Scientist: What is the target, and where is the site?

Colleague: It is a homing endonuclease, a DNA-cutting enzyme. Our binder, a nanobody, sits against a helical face and the neighboring loops and strand. Every structure and binding effect here is computed rather than measured.

Scientist: The target sequence is: MMMHYGYVIAYKDKPGFVLPYEYGGCCKVFSDEAKAKNEYEALKAYLEHKFVTRVKSVERRVVPRKWWFPKVLIVTTRYSDDELKSLRQIINTLHVKKVRLA

The starting nanobody, numbered sequentially rather than by an antibody scheme, is: QVQLVESGGGVVQTGDSLMLSCTVSGHILDDYVIGWFRQTPRKQREFVAAIFSIGDSAIYGNSVKGRFTVSRDNAKNMVYLRMNSLKPEDTAVYFCAVIPPEDFPGVFLGGYGYWGQGTQVTVSS

Here is the predicted structure of the unmutated complex.
Amino acid sequence: MMMHYGYVIAYKDKPGFVLPYEYGGCCKVFSDEAKAKNEYEALKAYLEHKFVTRVKSVERRVVPRKWWFPKVLIVTTRYSDDELKSLRQIINTLHVKKVRLA
Amino acid sequence: QVQLVESGGGVVQTGDSLMLSCTVSGHILDDYVIGWFRQTPRKQREFVAAIFSIGDSAIYGNSVKGRFTVSRDNAKNMVYLRMNSLKPEDTAVYFCAVIPPEDFPGVFLGGYGYWGQGTQVTVSS
């Protein structure tokens, strides 16, 4: 049976277990190492930005008003200190990992 | 709909500077990322730089850190990529894109947001 390889973006948790980075709760596997390396560069830069700004998410809420145009609110959620520590761990250990596929 | 048009490409010498522009038209989300990407026939498309609409903060790929700067002019609906100390390795078609911030992770996994047609940058030895 021929062995097939793919690539994932991975990191180490504090105990040292290697975990896949998840996109919307799912791990994504790249068939092309060059694409995985490009994603790694983009993802690492993105995570560094999130760490520096502490912005976890931004939501646009439209608040209706009876006699005026709707009010648009920008709702920002920030990382807690514990979440920033976890994010730093992810950033510091982020890497492309070759994985065996079935 | 959103349309993006890149401009400012051309042929330059090693060590020169060049500024690319991305004109963004149409309705854009309040929170977005405008990214610059490049592609050559020999390589897959790679991430160059991006600017976030919230905070006007920027991120860069390792190969261009310190040489390239991305900026935005909201009054003109334009995003710029200033490229300094150009090298032959920077030769590529440069694209701009508007991407929802939550979709920027995984950008190399499929189609994303709105993309321009690209502008050629050629750096001679």

The binder's G55, in CDR2, has no steady contact, while L109, in CDR3, rests on target K28 and F30. Does G55P+L109A weaken binding?

Colleague: No, it strengthens predicted binding, making this the incumbent, the design that further mutations build on. P55 meets target H49, T53 and V55, while A109 keeps leucine's partners. Proline may stiffen CDR2, but neither mutation can be credited alone.

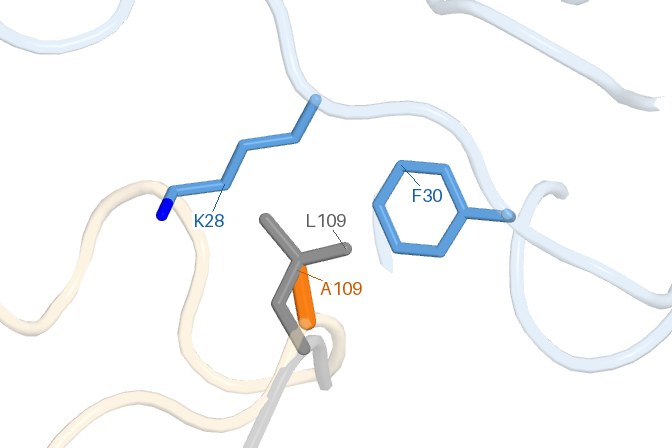
L109A beside target K28 and F30, with the old side chain gray, the new one orange and target residues blue. Throughout, dashed lines are the polar contacts of just the one model drawn; only those that persist from model to model count as bonds in the text.

Scientist: In the incumbent, CDR1's D30 lacks a steady partner, and CDR3's F108 touches target N38, E39 and A42. Does D30E+F108Y improve recognition?

Colleague: No, predicted recognition worsens. E30 finds no lasting contact, and Y108 trades target A42 for K35. Its added hydroxyl may displace the ring.

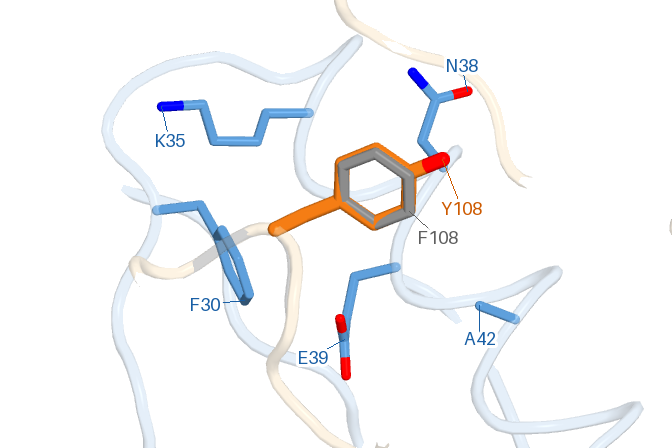
F108Y near target K35, N38, E39 and A42.

Scientist: P55 lies against target H49, T53 and V55, while CDR3's P101 grazes target Y46. Which way does P55T+P101I push binding?

Colleague: Sharply downward, in the prediction. I101 gains packing against target Y46 and H49, but T55 only brushes the surface, and contacts elsewhere disappear. Removing both prolines may loosen the loops.

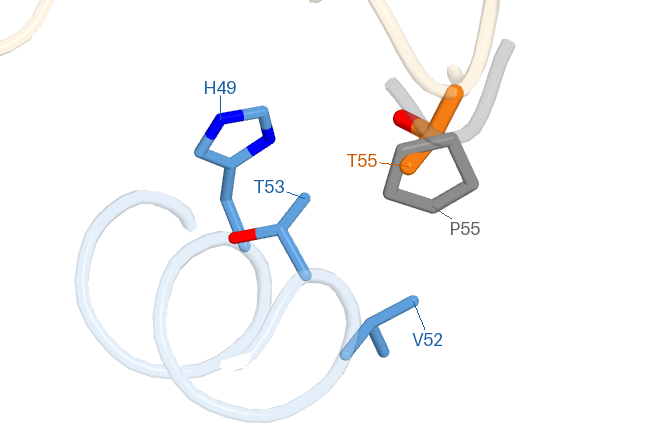
P55T near target H49, V52 and T53, with the old binder laid onto the new pose.

Scientist: The backbone of G106, in CDR3, hydrogen-bonds to target E39. Is G106F an improvement?

Colleague: No, a large predicted regression. The binder has no reliable placement, so its contacts are unknown. Perhaps this close approach leaves room only for glycine.

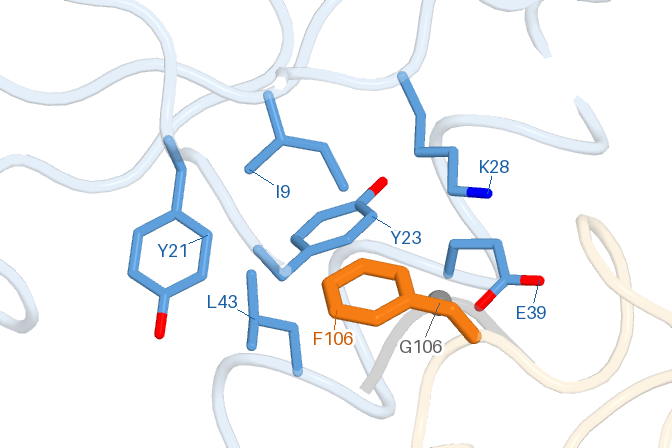
G106F among target Y23, K28, E39 and L43.

Scientist: CDR2's S57 hydrogen-bonds to target H49. Is S57R an upgrade over the incumbent?

Colleague: Yes, a predicted upgrade, and it is carried forward. R57 keeps that bond and also lies against target H49 and V52. Its long side chain probably supplies packing that serine cannot.

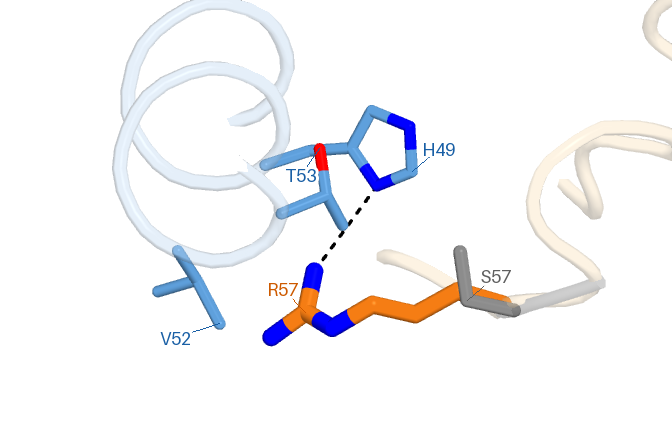
S57R beside target H49, V52 and T53.

Scientist: CDR2's I54 touches target V58 and I74, and A109 touches target K28 and F30. Does I54Y+A109V weaken binding?

Colleague: Yes, predicted binding falls steeply. Both positions keep their partners, but binder V107 loses its backbone hydrogen bond to target E39. Extra bulk at either position may shift the loops.

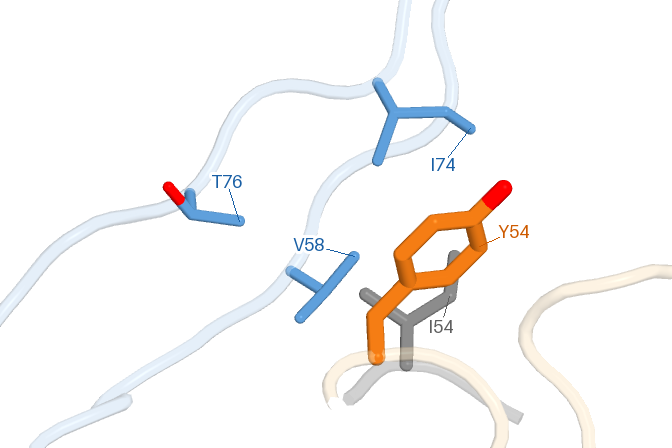
I54Y beside target V58, I74 and T76.

Scientist: CDR2's I59 rests on target A45 and H49. F108, besides its packing, makes a backbone hydrogen bond to target E39. Does I59M+F108P improve recognition?

Colleague: No, computed recognition is far worse, with no dependable pose. Proline lacks a backbone amide hydrogen and could break that bond, though M59 may contribute.

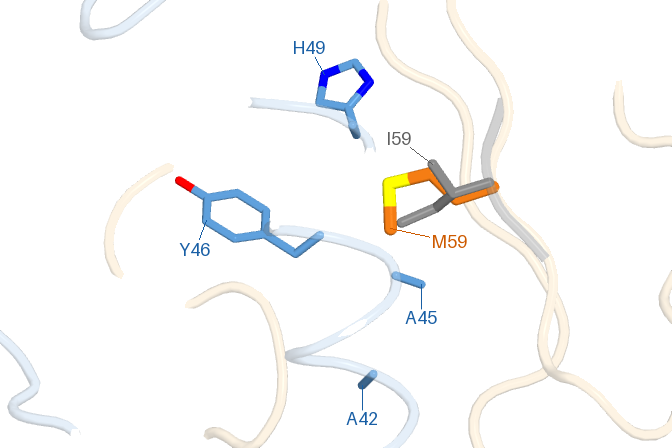
I59M near target A45 and H49, with the variant laid onto the earlier design's pose.

Scientist: CDR1's D31 touches target V58, and I59 still touches target A45 and H49. In which direction does D31N+I59P push binding?

Colleague: Far downward, by prediction, and the binder's position becomes uncertain. Proline may distort the backbone at the end of CDR2, but this pair cannot establish that.

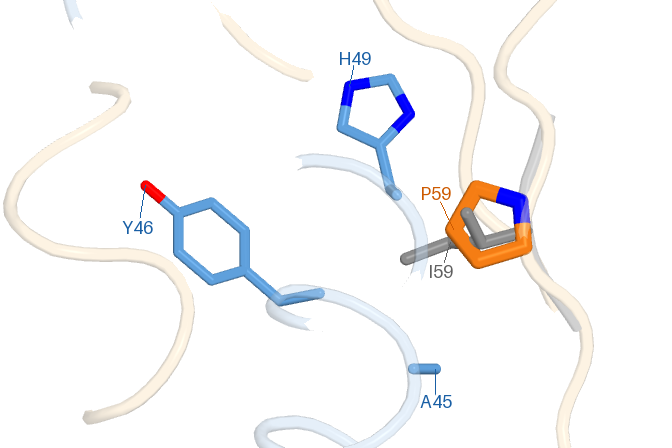
I59P near target A45, Y46 and H49, overlaid on the earlier design's pose.

Scientist: Does I59E alone, at that same contact with target A45 and H49, represent an improvement?

Colleague: No, a predicted regression. E59 keeps those partners, but binder P55 loses touch with target H49, and binder R57 loses its hydrogen bond there. A carboxylate may unsettle this cluster.

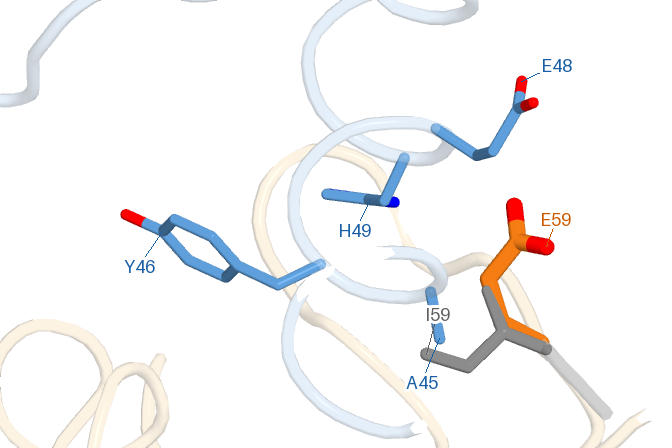
I59E beside target A45, Y46, E48 and H49.

Scientist: CDR3's F104 sits against target A42 and Y46, and G106 bonds to target E39. Is F104W+G106K an upgrade?

Colleague: No, a severe predicted downgrade, without a trustworthy pose. Both replacements are larger, so either might crowd CDR3 away from the helix.

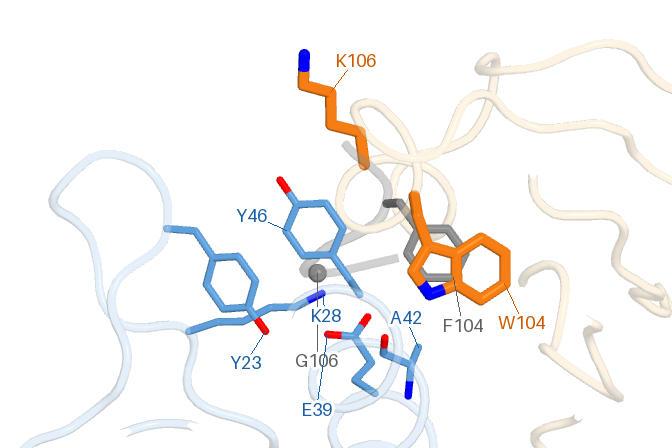
F104W+G106K among target Y23, K28, E39, A42 and Y46.

Scientist: Does D31N by itself, changing the residue against target V58, weaken binding?

Colleague: No, predicted binding looks unaffected, and the incumbent stays. N31 touches target R60 instead. The charge seems dispensable, which points to proline as the likely problem in D31N+I59P.

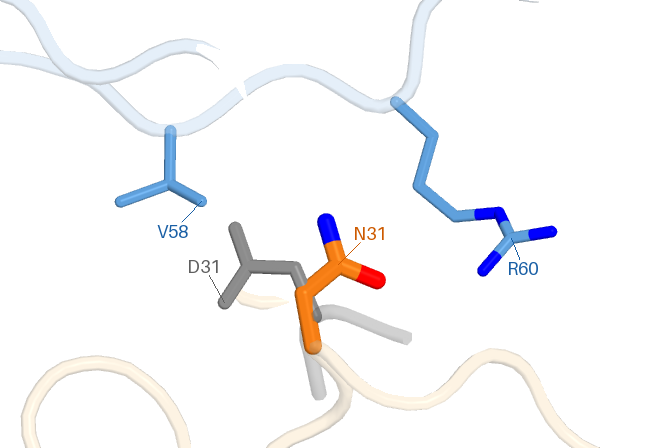
D31N beside target V58 and R60.

Scientist: CDR2's F52 lies against target Y46 and H49. Does F52A confer better recognition?

Colleague: No, modelled recognition worsens greatly, and no convincing arrangement emerges. Alanine's methyl group probably cannot replace a ring packed against aromatic neighbors.

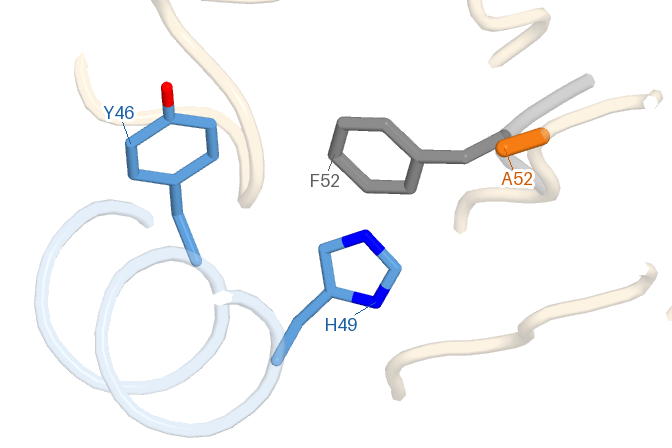
F52A near target Y46 and H49, overlaid on the earlier design's pose.

Scientist: With D31 on target V58 and F52 on those same rings, where does D31Y+F52K push binding?

Colleague: Steeply downward in the prediction, again with no reliable pose. Losing the F52 ring could be enough, and burying lysine's charge is usually costly. The effect of Y31 is unresolved.

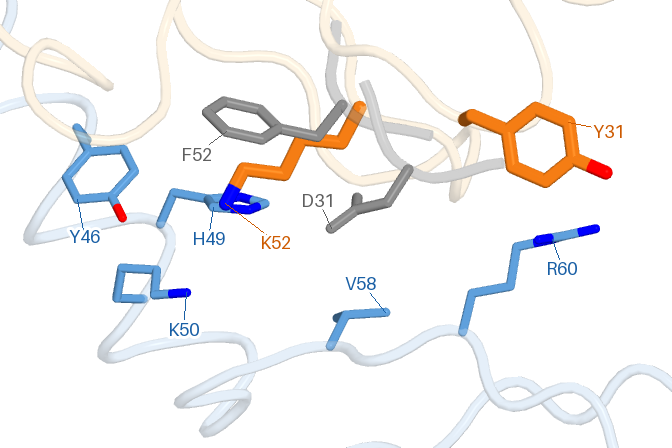
D31Y+F52K near target Y46, H49, V58 and R60, overlaid on the earlier design's pose.

Scientist: R57 touches target V52 and hydrogen-bonds to target H49, while I59 touches target A45 and H49. Is R57I+I59M an improvement?

Colleague: No, a large predicted regression. I57 retains the packing but not the hydrogen bond, and M59 additionally reaches target E48. Binder I54 and P55 lose contacts, so the missing bond may help position CDR2, though methionine could also be responsible.

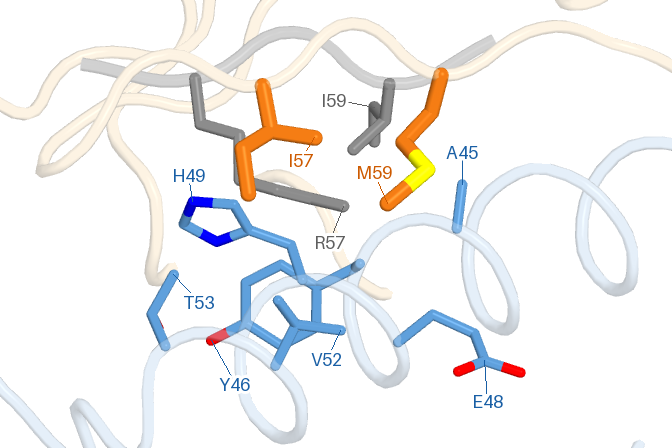
R57I+I59M beside target A45, E48, H49 and V52.

Scientist: F108 contacts target N38, E39 and A42. Is F108Y alone an upgrade over the incumbent?

Colleague: No, a major predicted downgrade. Y108 keeps the backbone bond to target E39 but again exchanges target A42 for K35. Only a hydroxyl is added, suggesting this spot dislikes the extra length or polarity.

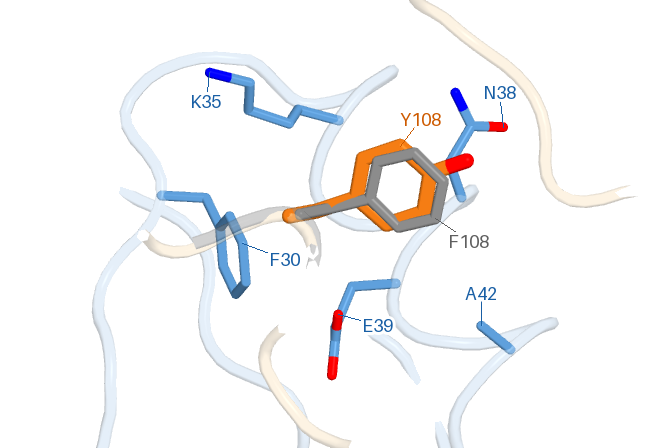
F108Y among target F30, K35, N38, E39 and A42.

Scientist: R57V+F108Y combines that mutation with replacing the arginine on target H49 and V52. Does it weaken binding?

Colleague: Yes, expected binding drops greatly, and the pose is uncertain. Valine's side chain cannot hydrogen-bond, but Y108 alone could explain the loss.

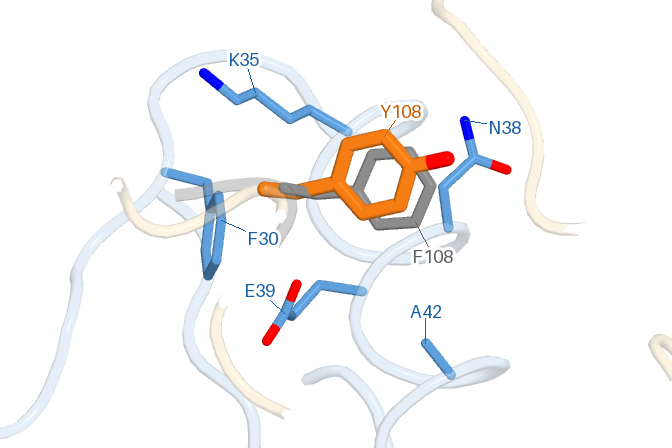
F108Y with target K35, N38, E39 and A42.

Scientist: In CDR3, V107 and F108 both bond to target E39 through their backbones, and F108 also touches target N38 and A42. Does V107I+F108L improve recognition?

Colleague: Yes, predicted recognition improves, and this becomes the incumbent. L108 keeps the backbone bond and the packing against target N38 and E39, while I107 only skims that glutamate. Leucine may fit more easily, but the contacts don't explain the gain, and neither mutation is isolated.

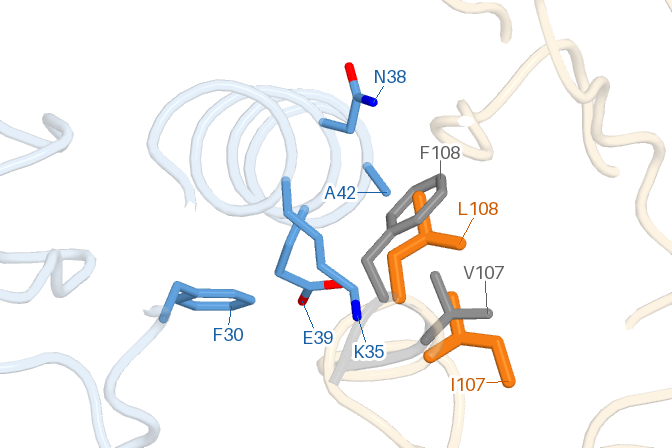
V107I+F108L near target F30, K35, N38, E39 and A42.

Scientist: F52 meets target Y46 and H49, and F104 meets target A42 and Y46. In which direction does F52L+F104L push binding?

Colleague: Strongly downward, as computed, with no credible placement. Leucine is still hydrophobic, so ring size or flatness probably matters at one or both positions.

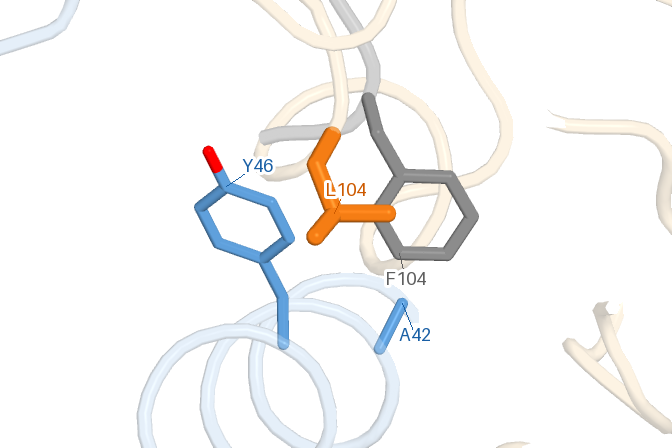
F104L near target A42 and Y46, overlaid on the earlier design's pose.

Scientist: Which design comes out best overall?

Colleague: The one carrying G55P+S57R+V107I+F108L+L109A. It is predicted to bind far better than the start, with moderate confidence in its modelled interface.

Its sequence is: QVQLVESGGGVVQTGDSLMLSCTVSGHILDDYVIGWFRQTPRKQREFVAAIFSIPDRAIYGNSVKGRFTVSRDNAKNMVYLRMNSLKPEDTAVYFCAVIPPEDFPGILAGGYGYWGQGTQVTVSS

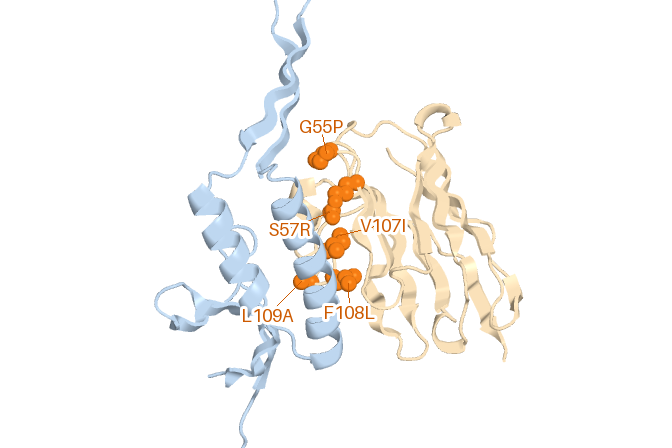
The whole final complex, with the target pale blue, the binder pale orange and side chains that differ from the start as orange spheres.

Scientist: So what does this target want from a binder?

Colleague: The predictions favor CDR2 and CDR3 fitting closely along the helix, supported by framework residues such as Q44, R45 and F47. Around target Y46, they favor phenylalanine at binder position 52 and probably 104, although 104 never changes alone. Around target H49, they favor an arginine at binder 57 that both packs and hydrogen-bonds, isoleucine at 59 and, on paired evidence, proline at 55.

Near target E39, they favor backbone hydrogen bonds from a glycine at binder 106 and a nonpolar residue at 108, best as leucine alongside I107. A small alanine suffices at binder 109, and 31 tolerates asparagine. They argue against removing the ring at 52, adding bulk at 106, placing tyrosine at 108 or glutamate at 59, and probably against proline at either 59 or 108.